An aspartate on a loop of the target, a tetratricopeptide repeat protein from Helicobacter pylori, marks one end of the site, where three side chains of the starting minibinder gather around it. Nothing here is measured at the bench: the structures are computed, and each effect is judged from the predicted interface.

Target sequence: MAEPNPEELFDRGKDIFNFAVNGGGGEFRPDSLEAKEYYIQAKKYFEKACELNYAKGCVNLGSLYQGEGLVIGEKNPRLKERLEKAVQYYSKACELDYDGGCLVLLTRDKLVNKQEVFQYLSKACDLNNDYGCSTLGAMQYQGKVVVKNEKQAMKKFEKACKLGFKEVCEMVTYKGLCELGHKEACEIFSLEVLCRLSDLKACGMSYDKRKALGF

Starting binder: MKKVTPQEATLMLLGFSLFLNGKLDEMKDSSDTMLMIELIIEFNKEIDEADVEEYQEIIEKYKKKYNELFGN

In silico complex, binder last:
């Protein structure tokens, strides 16, 4: 029998996990000893995939530690300890050059300080993640967490555009029109920068202005 | 809403967490990626401060939010 590669180990772990969640098609309860054994097996597959430097295995392993409490362990471990372990594995995934691992780290904002967020976004952008580039650019433009650097910010926006982020391509255009004296383009650009920083009110305001002006 | 055991609630949490992380990886639209990250941050804040008895309600709340944002 051929030795499975890391991706196959990861896929097996996913299949076993899904089997346990579905109660073996009704053959057992998800909270049964049978289900527990399948969860333990799935975890071992993700562990092996992660040990073989398959980053998606590390992400799933981190997710299992995050929620491990009553399902896998005999006692509910403290939440802080589980989350710290999860962040360890998410960080490994990011270090293994998986932009998905870098993005998952952003979802743990209480365990990742603002300087670390900047570093993970920078790594994601280096890995050609357009969300990472656009968010990083917005941070550099505003000077939030980092020293304001409009020149570097525009380079990040241009990279995000080249990577397929159409809304950021439009941002670059609005900046150019703003520099030519079009006041409304300046307002739209400023709102779009805030939108890239998850200010959803600014996203809506930008949309309304663009629609009203035919941009 | 049906009551579940603490073990079932933890299983639901684990499954939903893997679902959300899988969807984040699948996102092709970077605006959707932004919305997904914010959804997961909000979910994590609520679940981290919840007792296990609250997990089922929180998961159902965020399943509905997910479907409102991405289900159409």
């Amino acid at each position: 029998m051929a030795e499975p590669n890391p991706e196959e180990l990861f896929d097996r772990g996913k299949d076993i996990f899904n089997f346990a969640v579905n109660g073996g098609g009704g053959e057992f309860r998800p909270d049964s000893l049978e289900a527990k054994e399948y969860y333990i097996q799935a975890k071992k597959y993700f562990e092996k995939a992660c040990e073989l430097n398959y980053a998606k295995g590390c992400v799933n392993l981190g997710s299992l530690y995050q929620g491990e409490g009553l399902v896998i362990g005999e006692k509910n471990p403290r939440l802080k300890e589980r989350l710290e372990k999860a962040v360890q594995y998410y960080s490994k995934a990011c270090e293994l050059d998986y932009d998905g691992g870098c993005l998952v780290l952003l979802t743990r904002d209480k365990l990742v300080n603002k300087q670390e967020v900047f570093q993970y976004l920078s790594k994601a952008c280096d890995l050609n993640n357009d969300y990472g580039c656009s968010t990083l650019g917005a941070m550099q433009y505003q000077g939030k967490v980092v020293v304001k650097n409009e020149k570097q910010a525009m380079k990040k926006f241009e990279k995000a555009c080249k990577l397929g982020f159409k809304e950021v391509c439009e941002m670059v255009t609005y900046k150019g029109l703003c520099e030519l004296g079009h006041k409304e383009a300046c307002e739209i650009f400023s709102l779009e920068v805030l939108c890239r920083l998850s200010d959803l009110k600014a996203c809506g305001m930008s949309y309304d202005k663009r629609k009203a002006l035919g941009f | 809403m049906k009551k579940v055991t603490p073990q079932e609630a933890t299983l639901m949490l684990l499954g939903f967490s893997l679902f959300l992380n899988g969807k984040l990886d699948e996102m092709k639209d970077s605006s959707d990626t932004m919305l997904m990250i914010e959804l997961i941050i909000e979910f994590n804040k609520e679940i981290d401060e919840a007792d296990v008895e609250e997990y089922q309600e929180i998961i159902e709340k965020y399943k509905k939010k997910y479907n409102e944002l991405f289900g159409n």

The aspartate is target D31, met by binder T5, Q7 and E8. From there the binder's first helix runs past target Y39, F17 and L64, while its second lies along target Y131, T107, R108 and D109. Each step modifies the incumbent, the best design so far.

Step 1, T5→S in the binder's opening loop, comes out far ahead in the prediction and becomes the incumbent. Serine keeps threonine's hydrogen bond to target D31 and also rests against it. Binder Q7 gains hydrogen bonds to the backbone of target P30 and S32, while binder E8 loses its packing with D31 and binder N44 its hydrogen bond to target R108. Dropping the methyl group may let the two loops fit more closely.

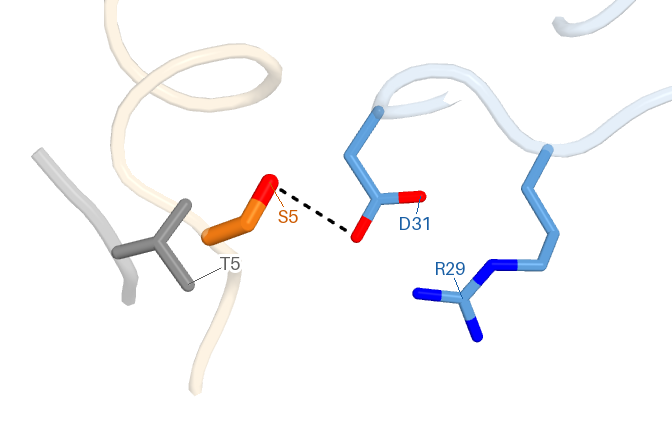
T5→S beside target R29 and D31, with the old side chain gray, the new one orange and target residues blue. Dashes in these pictures mark polar contacts in a single prediction; the text counts only contacts that most of the models share.

Step 2 makes L11→K in the first helix and falls far behind. Both side chains lie against target Y39, but with lysine, binder Q7 loses its bonds to the P30 and S32 backbone. A charge probably sits poorly on this largely nonpolar patch.

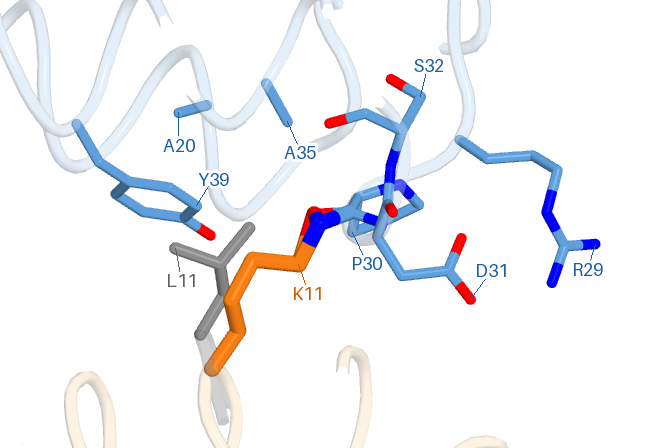
L11→K among target A20, P30, A35 and Y39.

In step 3, Q7→H at the start of that helix comes out behind. Histidine touches target D31, K36 and V71 but makes none of glutamine's hydrogen bonds to the backbone of P30, D31 and S32. A flexible amide seems to suit this loop better than a rigid ring.

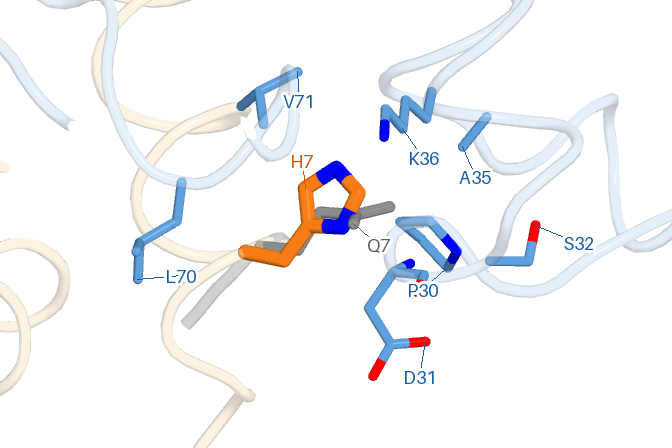
Q7→H near target P30, D31, S32, K36 and V71.

Step 4 combines Q7→R with M34→Q and I41→K on the second helix, and the prediction is about level, so the incumbent stays. Arginine bonds to the backbone of target D31 and V71, giving up P30 and S32. Glutamine stays against target Y131 and bonds to R196 and the C195 backbone, while lysine retains target T107 and adds a salt bridge to D109. These polar contacts bring no net gain, though individual effects could be cancelling.

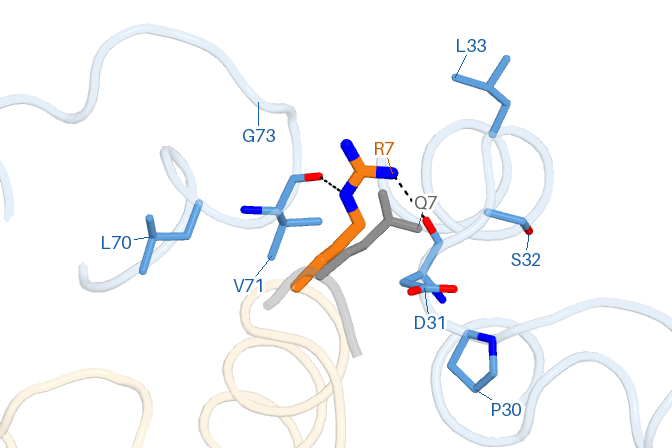
Q7→R near target P30, D31, S32 and V71.

Q7→S alone, step 5, lands behind the incumbent. Serine still touches target D31, but the hydrogen bonds to the loop's backbone disappear, presumably because it is too short to reach.

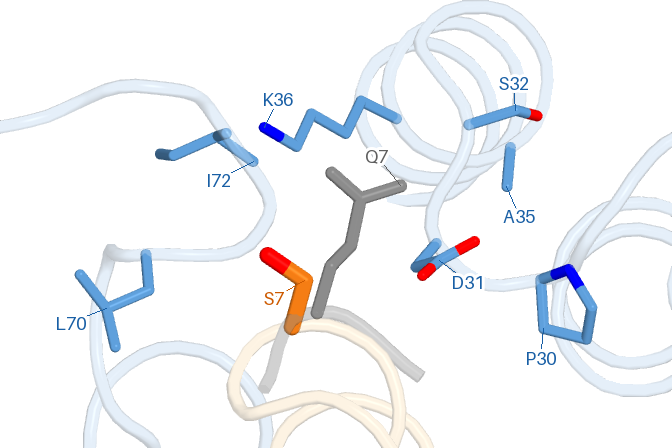
Q7→S facing target P30, D31 and S32.

With I37→L on the second helix, step 6 comes out far behind in the prediction. Isoleucine contacts target L106 and Y131, whereas leucine holds only Y131. On the other helix, binder N21 leaves target V104 and binder Q7 loses bonds to the target loop. The two side chains are equal in size and similarly hydrophobic, so the position of the branch probably matters to how the binder seats.

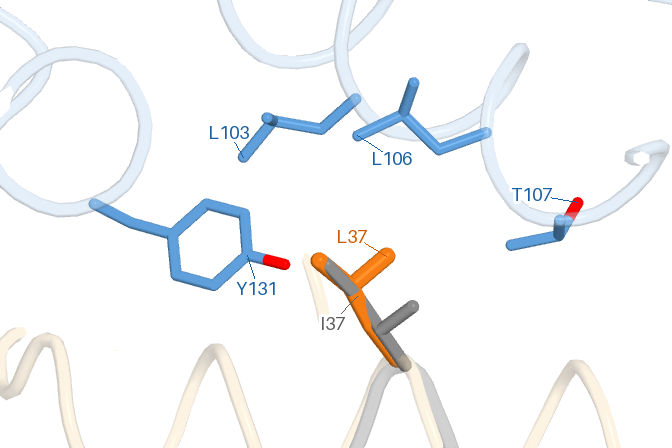
I37→L among target L103, L106, T107 and Y131.

Step 7, K45→R farther along the second helix, comes out ahead and is carried forward. In the incumbent, lysine only grazes target D109 and K110. Arginine forms a salt bridge with D109, and binder N44 regains its hydrogen bond to target R108. The charge is unchanged, so the reach and broad bonding edge of arginine are the likely advantage.

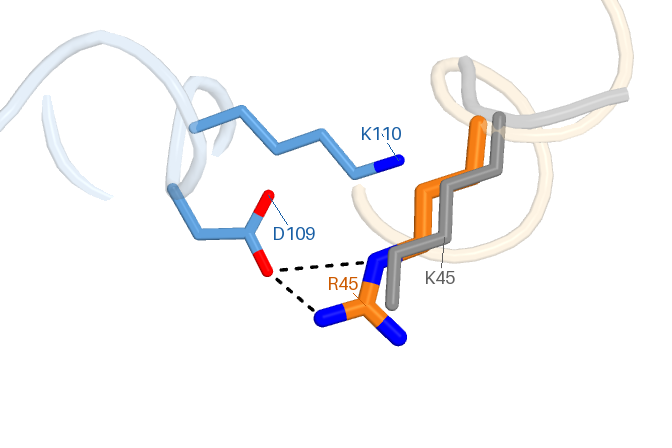
K45→R beside target D109 and K110.

Step 8 brings Q7→S, L11→E and G22→N together on the first helix and ends up behind. Serine gives up the bonds to the target loop, and glutamate puts a charge against target P30, K36 and Y39. Asparagine just brushes target K14 and N60, where glycine had no lasting contact. Q7→S is unfavorable by itself, so the cost of the other two replacements is uncertain.

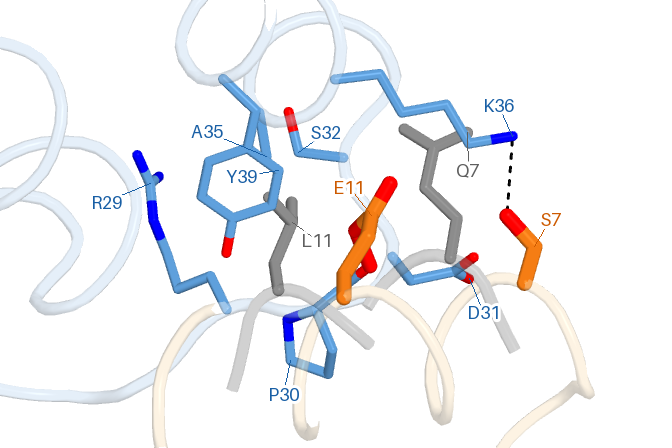
L11→E and Q7→S near target P30, D31, K36 and Y39.

The prediction puts step 9, M34→F, behind. Like methionine, the ring lies against target Y131, and it also reaches S198 and L200. However, binder I37 loses target L106 and binder E38 no longer rests on S198, which suggests that the bulkier residue displaces its neighbors.

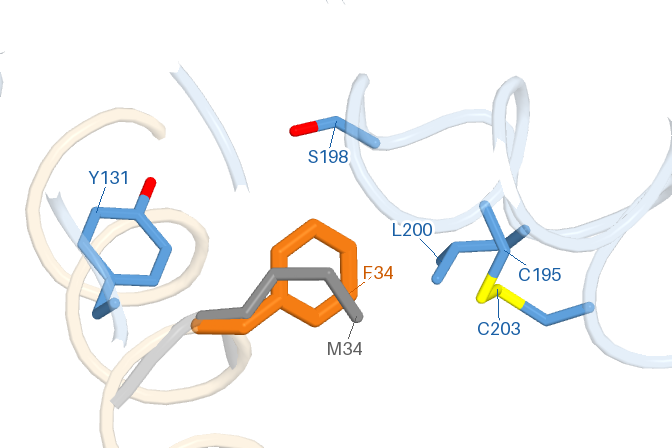
M34→F among target Y131, C195, S198 and L200.

Step 10, L18→M in the first helix, is roughly a tie and is not kept. Methionine preserves the contacts with target F17 and N60 and extends to F46 and L64. Meanwhile binder L14 loses target Y39 and binder N44 its bond to target R108. This pocket appears to accept either hydrophobic side chain.

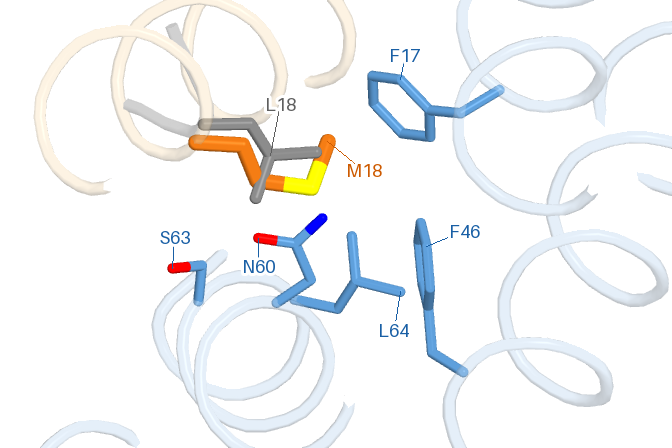
L18→M among target F17, F46, N60 and L64.

Step 11 joins L14→I, S17→I and S30→G, and the set comes out ahead, giving a new incumbent. Binder I14 keeps leucine's contacts with target F17, Y39, L64 and G67. Binder I17 settles against target S63 and Q66, where serine hardly reached Q66. At the start of the second helix, glycine bonds to target D130 through its backbone but gives up serine's contacts with Y131 and F165. Binder L18 also gains target S63 and L64, and binder I37 gains target T107. Fuller packing is a plausible reason, but no single replacement can take the credit.

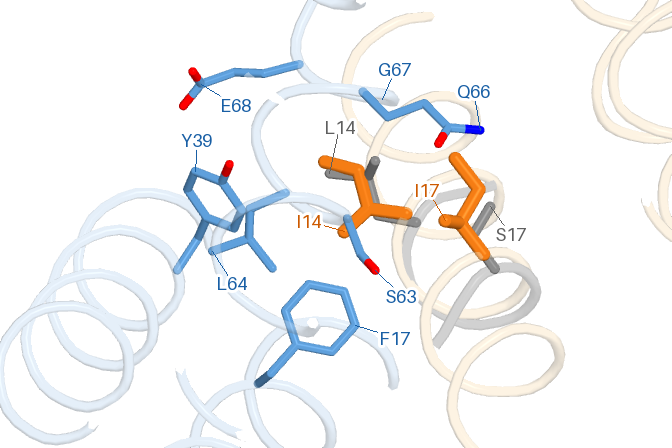
L14→I and S17→I near target F17, Y39, S63, L64 and Q66.

E38→N, step 12, leaves the prediction about where it was, and the incumbent stands. On the second helix, asparagine keeps glutamate's hydrogen bond to target S198 without the packing, so a negative charge seems unnecessary here.

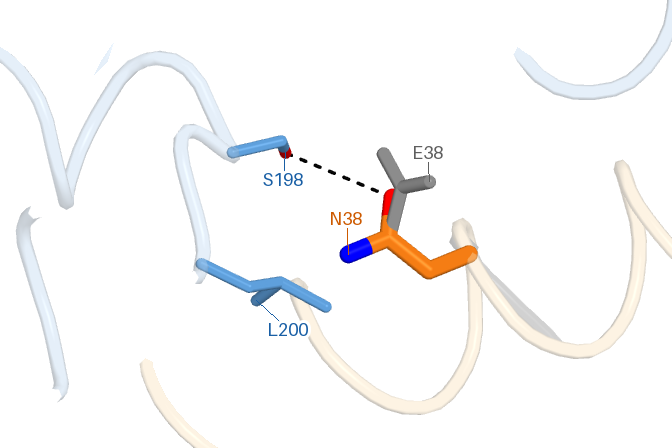
E38→N beside target S198 and L200.

Step 13 places A50→L in the loop after the second helix and finishes about even, so alanine stays. Alanine only skims target N76, and leucine finds no steady partner for its added hydrophobic surface.

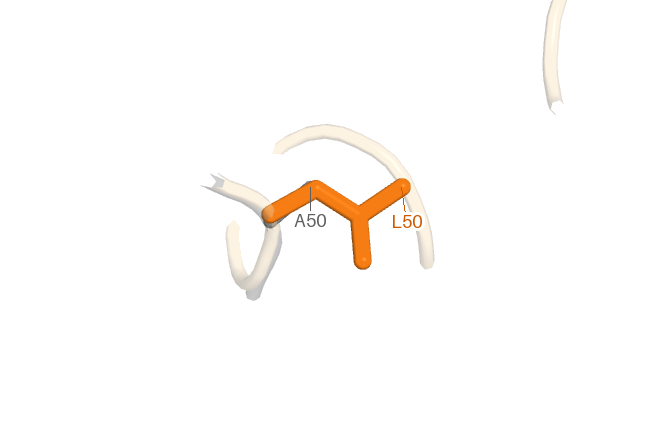
A50→L, with no target residue close enough to draw.

In step 14, Q7→S, L11→R and G30→S together come out behind. Binder S7 again lacks the bonds to the target loop, although arginine bonds to the target P30 backbone and stays against Y39. Binder S30 recovers its contacts with target Y131 and F165. The result fits the cost of Q7→S alone and says little about the other two replacements.

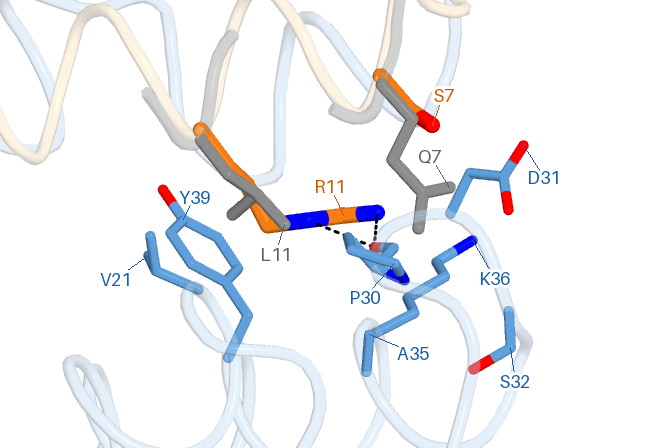
L11→R and Q7→S near target P30, D31, S32 and Y39.

Step 15, L11→Y, runs about level with the incumbent and is not adopted. Tyrosine keeps target Y39 and adds V21 and P30, while binder P6 and V52 pick up target L70. Binder Q7 loses its bonds to the target loop, perhaps offsetting the new packing. A large uncharged side chain seems to fit here.

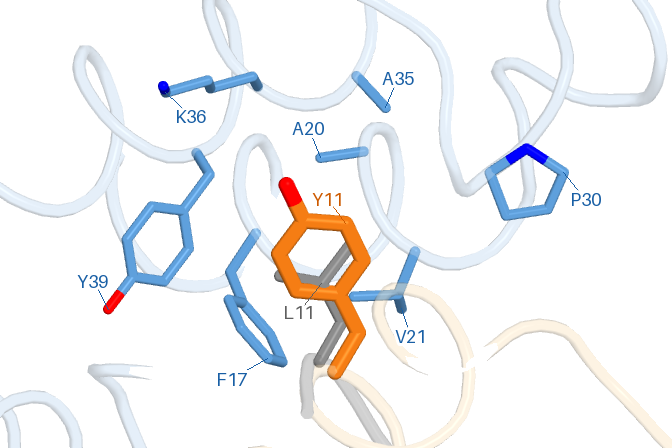
L11→Y among target V21, P30 and Y39.

S31→M early in the second helix, step 16, makes little difference, and serine remains. Either side chain rests on target F165. Binder Q7 again loses its bonds to the target loop, this time with no evident compensation, so those bonds alone cannot explain the outcomes at position 7.

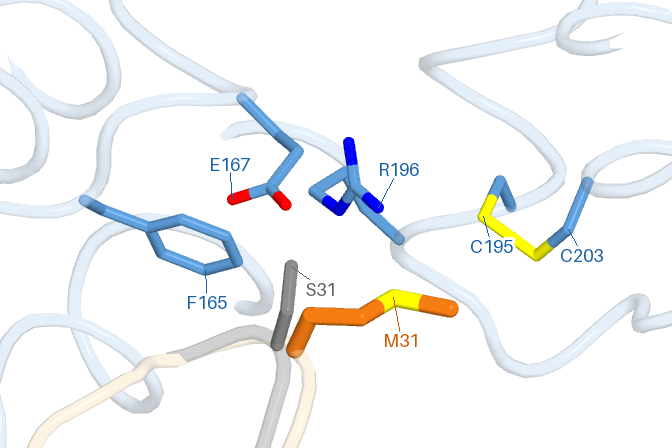
S31→M near target F165, E167 and C195.

Step 17, N44→S on the second helix, also comes out about even and is not kept. Serine retains a hydrogen bond to target R108 but drops those to Q66 and the T107 backbone, and binder I37 loses target L103. The contacts do not explain why this costs so little.

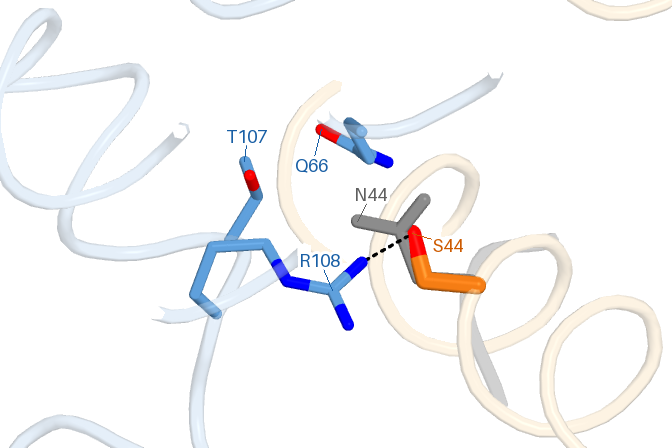
N44→S beside target Q66, T107 and R108.

The best design overall is the incumbent from step 11, carrying T5→S, L14→I, S17→I, S30→G and K45→R. It comes out far ahead of the start in the prediction, and its interface is modelled with confidence.

Final binder: MKKVSPQEATLMLIGFILFLNGKLDEMKDGSDTMLMIELIIEFNREIDEADVEEYQEIIEKYKKKYNELFGN

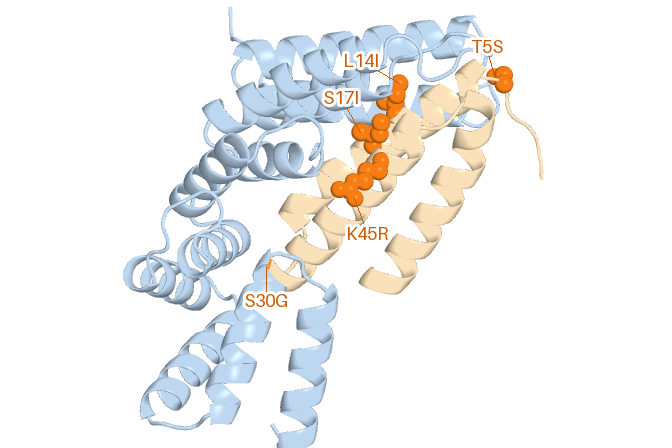
The whole final complex, with the target pale blue, the binder pale orange and side chains that differ from the start as orange spheres.

Against this target, the predictions favor a hydrophobic center with polar contacts at its edges. At the target loop around D31, they prefer serine to threonine at binder position 5, and glutamine to histidine or serine at 7. Binder positions 11, 14 and 18 cover target Y39, F17 and L64 with hydrophobic side chains, with room for tyrosine at 11 or methionine at 18. Isoleucines at 14 and 17 and glycine at 30 are supported only as a set. Binder N21, D25 and D48 supply polar contacts to target S63, K56 and R108, respectively, but remain untested.

On the second helix, the predictions favor methionine at 34 and isoleucine at 37 against target Y131, and arginine at 45 opposite target D109, while positions 31, 38 and 44 tolerate the replacements tried. They argue against phenylalanine at 34 and, most strongly, against lysine at 11 and leucine at 37.